# Redesigning a minibinder for Mu-like prophage protein gp16

The target is Mu-like prophage protein gp16 from Gammaproteobacteria.

Target sequence: MTATNPNPRRSLITKIHIARTQLGMDDESYRANLAHYGNGKTSSTDMTIPELETVLEAFKKLGFKPVKKPGKGRLSPSSKQGPQDERSAIRAIWIFMHRAGFINDGSETALNSWVQRMTAQQNGGAGINEVQWLRGEDAAKTLNSLKRWARRCLFEDLKKRGYEPHPQDSYAYLLKRWERINGAML

Starting binder, the first baseline: SDEAERFMEDFVRELIGFLHAGQDAEEGSEESRAVDEALDEFLDERLAMMEENFSAEEIVRRMDEALDNA

Modelled complex:
Amino acid sequence: MTATNPNPRRSLITKIHIARTQLGMDDESYRANLAHYGNGKTSSTDMTIPELETVLEAFKKLGFKPVKKPGKGRLSPSSKQGPQDERSAIRAIWIFMHRAGFINDGSETALNSWVQRMTAQQNGGAGINEVQWLRGEDAAKTLNSLKRWARRCLFEDLKKRGYEPHPQDSYAYLLKRWERINGAML
Amino acid sequence: SDEAERFMEDFVRELIGFLHAGQDAEEGSEESRAVDEALDEFLDERLAMMEENFSAEEIVRRMDEALDNA
Repeated sequence: MTATNPNPRRSLITKIHIARTQLGMDDESYRANLAHYGNGKTSSTDMTIPELETVLEAFKKLGFKPVKKPGKGRLSPSSKQGPQDERSAIRAIWIFMHRAGFINDGSETALNSWVQRMTAQQNGGAGINEVQWLRGEDAAKTLNSLKRWARRCLFEDLKKRGYEPHPQDSYAYLLKRWERINGAML
Repeated sequence: SDEAERFMEDFVRELIGFLHAGQDAEEGSEESRAVDEALDEFLDERLAMMEENFSAEEIVRRMDEALDNA
């Protein structure tokens, strides 16, 4: 009966995610199981309804048995170099905030002034004068501070647009939602 | 609690919204796939938070109830 489920495909996707959570699958195990049961596809969004049904049935059966992880070998992932990655992320977020209209000045000079102020507050001292000099814990804390600020801007902008973001939604999720709205005219 | 129940109600409401989004779009179309991807991202974000307040069984029950009634 089609009247009680306007989109059977999306209900299957939802149940697969709930089953993944119930089974405790990490991302690698999840993608491996999707590929195994779903004709090599690693995303439920690429699957047909019959493929989704096969995956869901398989996940239901796995709830009675231990789930093996894919053949990753449990090696520690290679670390990206912390300070360099974090500084690039800081610049990228700063540029985004300027393009989104959340800040008026996207220049490196403005970013450096903000970095100096944040690190001075964090460390109780003179602060670090330029983003390129951020290292280790200072880089991580500064990135987190910028993400919290960007998250607040995204949250408030989504509310202004008539959406209801959840107070616990992460920066990454709010950003994806914001971008879809601005790209899709939703 | 009232807060937890509102949290579940918000989840279900948004989920129903995804089920209705783009109802006129053909399966497999660019519009339909965009909604599917947004749903996938929503679930990845919210289910961890839902499990802090509700068992997976209760989440499935509420989802199934909403799907049957929507």

All structures and binding outcomes here are computed predictions, untested by experiment.

## Leucine 19 to glutamate, leucine 39 to asparagine, glutamate 45 to tyrosine

Both binder leucines rest against target Arg10, while Glu45 touches target Ser170 and Tyr173. Do these substitutions impair binding?

Yes, predicted binding is impaired, and the baseline stays. No reliable pose emerges, but polar replacements may be poor partners for the hydrocarbon stem of Arg10.

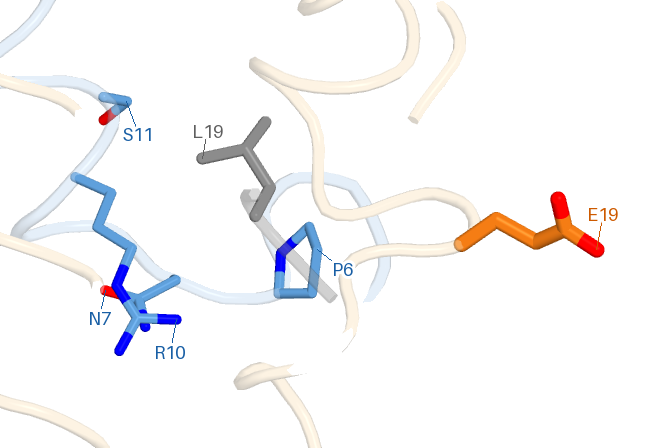
Leucine 19 (gray) to glutamate (orange), with target Pro6, Asn7, Arg10 and Ser11 (blue). Only one of the repeated predictions is pictured each time, with dashes for its possible hydrogen bonds; the discussion ignores those that don't recur across predictions.

## Aspartate 44 to glutamate, alanine 56 to proline

Binder Asp44 forms a salt bridge with target Arg20, and Ala56 touches target Gln22. Does binding get worse or better?

Far better, the prediction says, and this mutant becomes the baseline. The binder shifts, with Glu44 bridging to target Arg31 and Pro56 grazing target Thr21. The longer reach at 44 may help, though neither substitution is tested alone.

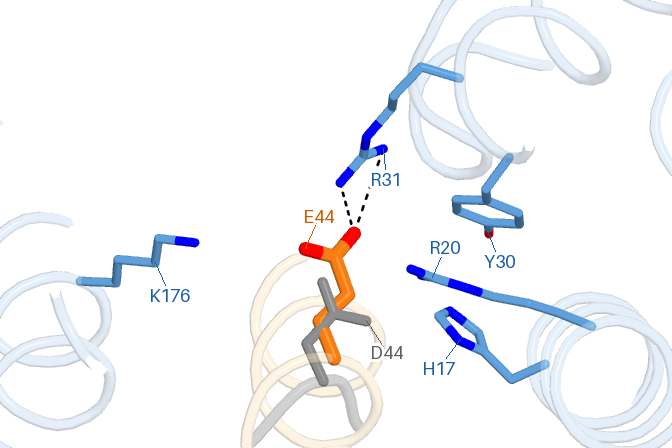
Aspartate 44 to glutamate, with target His17, Arg20 and Arg31.

## Arginine 13 to glutamate, phenylalanine 18 to leucine, aspartate 64 to glutamine

Binder Arg13 has no steady partner, Phe18 grazes target Arg10, and Asp64 grazes target Ile18. How does this mutant bind compared with the baseline?

It is predicted to bind more tightly, and all three substitutions carry forward. Glu13 stays free and Leu18 makes only light contact. Gln64 settles against target Val67, a nonpolar neighbor that may prefer a neutral amide to a charge.

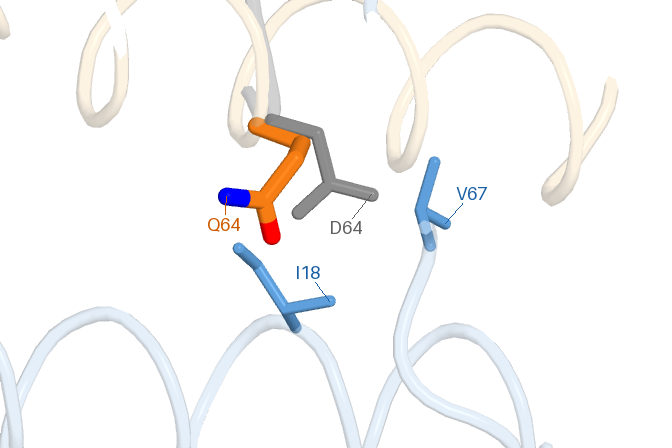
Aspartate 64 to glutamine, with target Ile18 and Val67.

## Glutamate 31 to lysine, leucine 39 to lysine, leucine 67 to serine

Binder Glu31 hydrogen-bonds to target Tyr171, Leu39 touches target Arg10 and Ile13, and Leu67 covers target Ser11, Thr14 and Lys15. Is binding lower or higher afterward?

Far lower, by prediction, so the baseline stands. No dependable pose is found. Lys39 may repel target Arg10, and serine is probably too small and polar to replace Leu67.

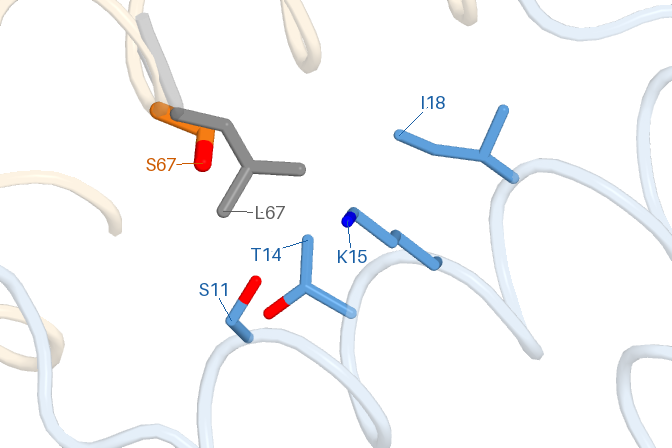
Leucine 67 to serine, with target Ser11, Thr14, Lys15 and Ile18.

## Glutamate 44 to methionine, glutamate 51 to phenylalanine, aspartate 68 to tyrosine

Binder Glu44 pairs with target Arg31, Glu51 brushes target Thr21, and Asp68 has no lasting contact. What is the consequence for binding?

Essentially unaltered predicted binding, and the mutant is set aside. Met44 meets target His17, Asp27 and Tyr30, while Phe51 and Tyr68 reach target Thr21 and Pro70, respectively. The added packing may offset the lost salt bridge.

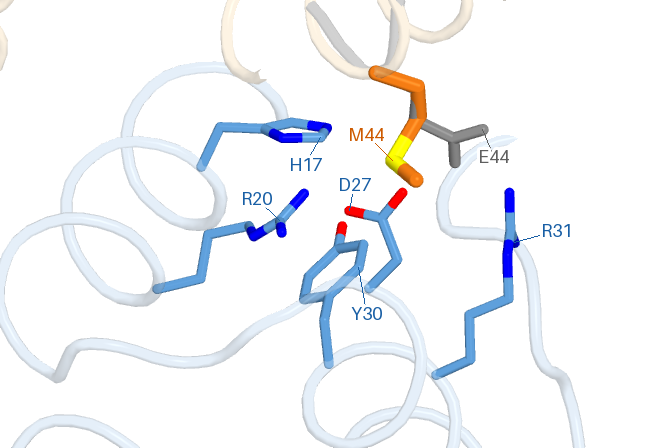
Glutamate 44 to methionine, with target His17, Asp27, Tyr30 and Arg31.

## Arginine 46 to asparagine, valine 60 to alanine

Binder Arg46 has no steady partner, while Val60, in helix 3, nestles against target Ile18, Thr21 and Gln22. Does this pair impair binding?

Yes, modelled binding suffers, and both are dropped. Ala60 keeps only target Gln22, suggesting that alanine underfills the site, though Asn46, still without a partner, could contribute indirectly.

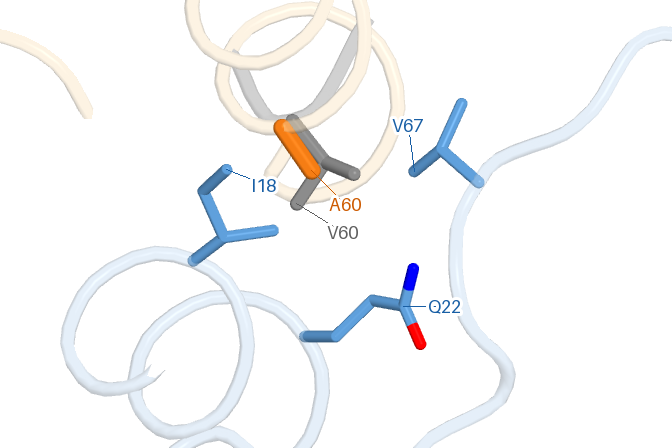
Valine 60 to alanine, with target Ile18, Gln22 and Val67.

## Histidine 20 to leucine, serine 32 to tryptophan, glutamate 65 to serine

Binder His20 hydrogen-bonds to target Gln81 and Ser88, Ser32 does so to target Arg10, and Glu65 touches target Pro70. Does binding get worse or better?

Worse, as computed, so nothing is kept. Leu20 and Trp32 merely skim target Arg10, and Ser65 loses contact. Lost hydrogen bonds at 20 or tryptophan's bulk may be responsible.

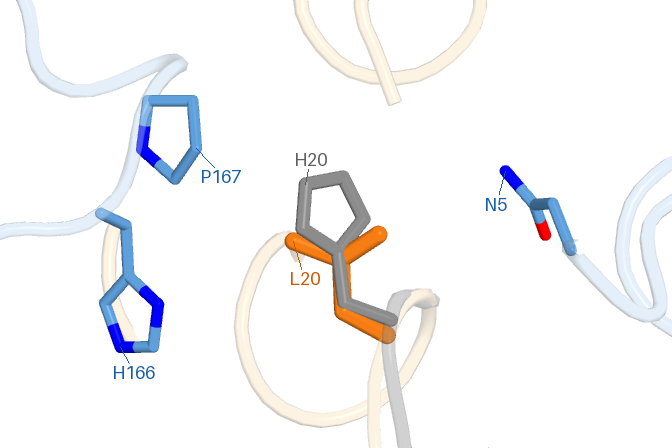
Histidine 20 to leucine, with target Asn5, His166 and Pro167.

## Glutamate 9 to glutamine, glutamate 26 to proline, leucine 47 to isoleucine

Binder Glu9 has no steady contact, Glu26 pairs with target Lys176 from a loop, and Leu47 leans on target His17. How does this mutant compare with the baseline?

It is expected to bind more tightly and becomes the new baseline. Gln9 grazes target Ser76, Pro26 gives up the salt bridge, and Ile47 meets target Thr21. The shifted pose brings binder Leu15, His20 and Asp36 against target Thr14, Pro6 and Ile13, respectively, which may explain the gain.

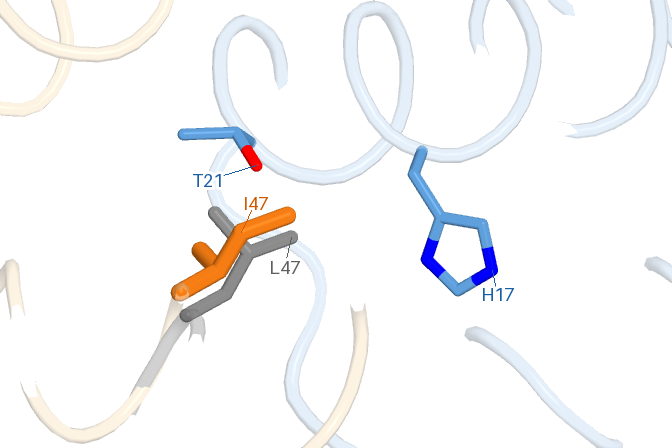
Leucine 47 to isoleucine, with target His17 and Thr21.

## Leucine 43 to phenylalanine, aspartate 68 to leucine

Binder Leu43, in helix 2, sits against target Thr14 and His17, while Asp68 is unengaged. Is binding lower or higher afterward?

Lower, by prediction, and the baseline holds. Phe43 keeps the same partners and Leu68 reaches target Val67 and Leu75, but binder Leu15, His20 and Glu44 lose packing. The larger ring may push the binder out of register.

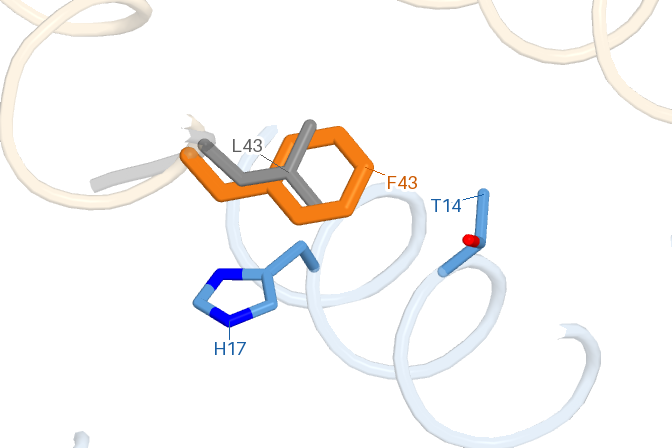
Leucine 43 to phenylalanine, with target Thr14 and His17.

## Aspartate 36 to serine, methionine 49 to valine

Binder Asp36 forms salt bridges with target Arg9 and Arg10, and Met49 has no stable partner. What happens to binding?

Predicted binding hardly changes, and neither substitution is retained. Ser36 simply touches target Arg9. Binder Glu27 now pairs with that arginine, and the backbones of binder Leu18 and Leu19 hydrogen-bond to target Arg10, perhaps compensating.

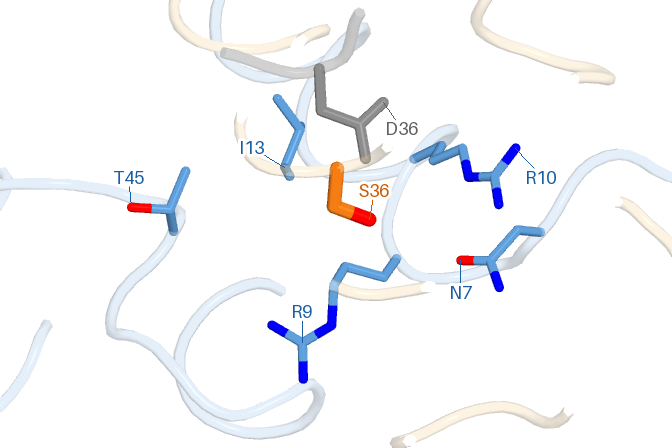
Aspartate 36 to serine, with target Arg9, Arg10 and Ile13.

## Proline 56 to alanine, glutamine 64 to tyrosine

Binder Pro56 brushes target Thr21, and Gln64 lies against target Val67. Do these substitutions impair binding?

No, predicted binding is left intact, and the baseline is unchanged. Ala56 rests on target Thr21, while Tyr64 spreads across target Ile18, Pro66 and Val67, hydrogen-bonding to the valine's backbone. The contacts do not explain why this brings no gain.

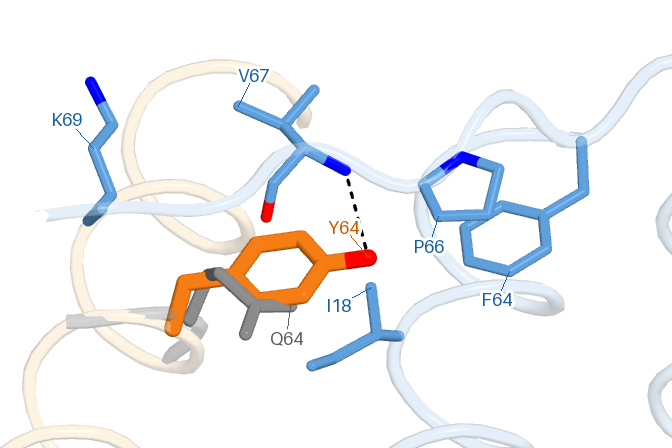
Glutamine 64 to tyrosine, with target Ile18, Pro66 and Val67.

## Isoleucine 47 to lysine, leucine 67 to aspartate

Binder Ile47 touches target Thr21, and Leu67 covers target Ser11, Thr14 and Lys15. Does binding get worse or better?

Far worse in the model, so both are discarded. Lys47 lands beside the like charge of target Arg20. Asp67 hydrogen-bonds to target Ser11 and pairs with target Lys15, apparently too little to repay the repulsion and lost nonpolar packing.

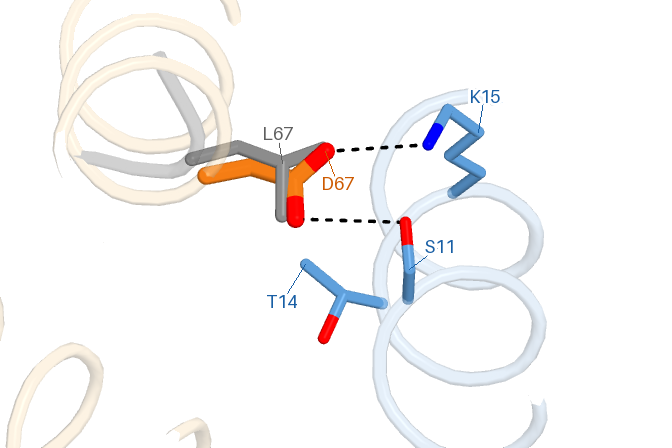
Leucine 67 to aspartate, with target Ser11, Thr14 and Lys15.

## Arginine 46 to isoleucine, valine 60 to isoleucine

Binder Arg46 grazes target Asp169, and Val60 fits against target Ile18, Thr21 and Gln22. How does this mutant bind relative to the baseline?

It is predicted to bind far more weakly and is dropped. No trustworthy pose shows why. Isoleucine may overfill a valine-sized site, or Arg46 may matter more than its contacts suggest.

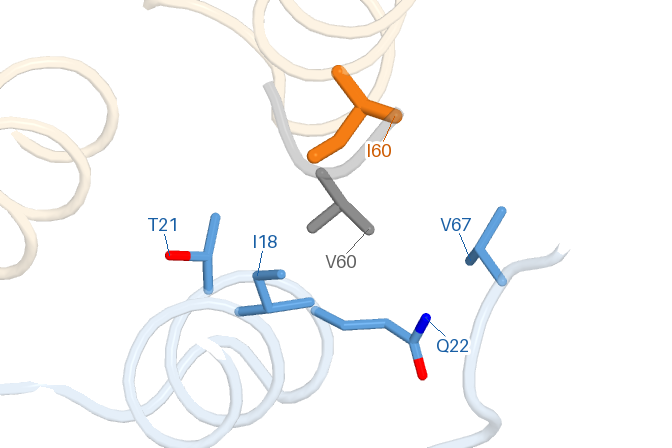
Valine 60 to isoleucine, with target Ile18, Thr21, Gln22 and Val67.

## Valine 12 to leucine, serine 32 to alanine, glutamate 41 to arginine

Of these binder residues, only Ser32 steadily engages the target, hydrogen-bonding to its Arg10. Is binding lower or higher afterward?

Neither; the prediction is essentially the same, and the baseline remains. Ala32 only skims target Arg10, while Leu12 and Arg41 stay free. The serine's hydrogen bonds seem dispensable, at least with a small replacement.

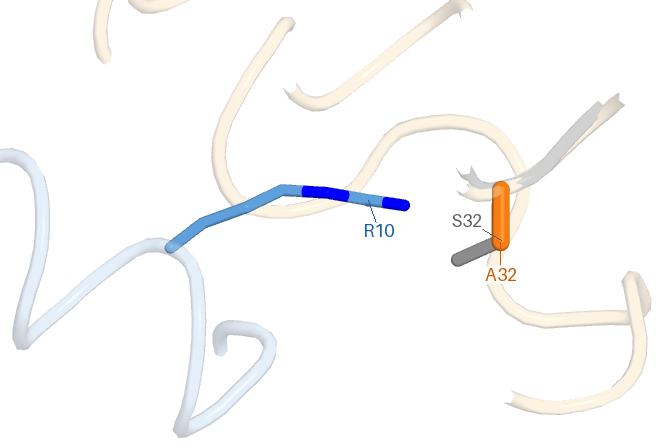
Serine 32 to alanine, with target Arg10.

## Leucine 19 to tryptophan, aspartate 40 to glutamine, arginine 46 to methionine

Binder Leu19 touches target Pro6 and Arg10, Asp40 hydrogen-bonds to target His17 and Ser44, and Arg46 grazes target Asp169. What is the consequence for binding?

Greatly reduced predicted binding, and the mutant is rejected. Without a reliable pose the cause is uncertain, though crowding at 19 and disrupted hydrogen bonds at 40 are plausible.

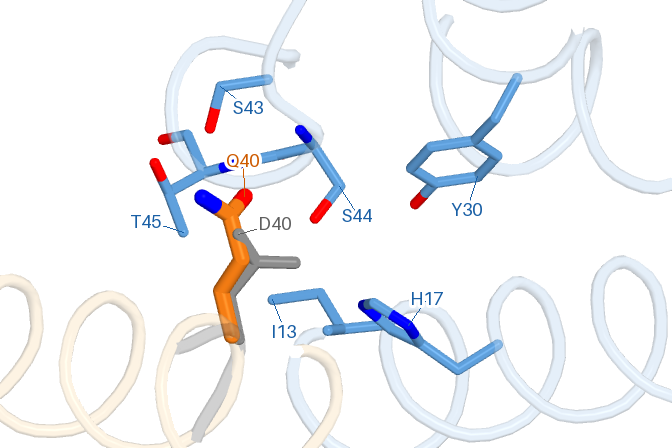
Aspartate 40 to glutamine, with target His17, Ser44 and Thr45.

## What this target wants from a binder

Best design overall: SDEAERFMQDFVEELIGLLHAGQDAPEGSEESRAVDEALDEFLEERIAMMEENFSPEEIVRRMQEALDNA

It carries Gln9, Glu13, Leu18, Pro26, Glu44, Ile47, Pro56 and Gln64, and is predicted to bind far better than the starting binder.

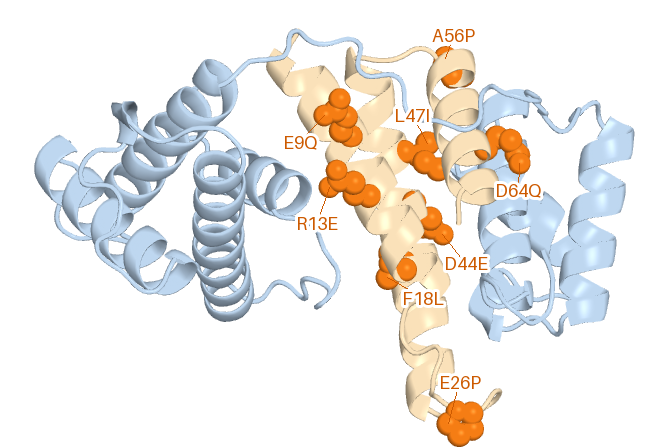
The final complex, with the target pale blue, the binder pale orange and the changed side chains as orange spheres.

The predictions favor moderately sized nonpolar side chains along the target helix from Arg10 to Gln22: leucines at binder positions 19, 39, 43 and 67, isoleucine at 47 and valine at 60. Alongside them, binder Asp40 hydrogen-bonds to target His17 and Ser44. The better designs also have a long side chain at 44, a neutral one at 64 and a small one at 32, while the salt bridges at 36 and 44 appear replaceable.

The predictions disfavor mutants with polar or charged residues at binder positions 19, 39, 47 or 67, large rings at 19, 32 or 43, a different size at 60, or a replacement for Arg46. Because every mutant combines substitutions, each of these preferences remains an inference.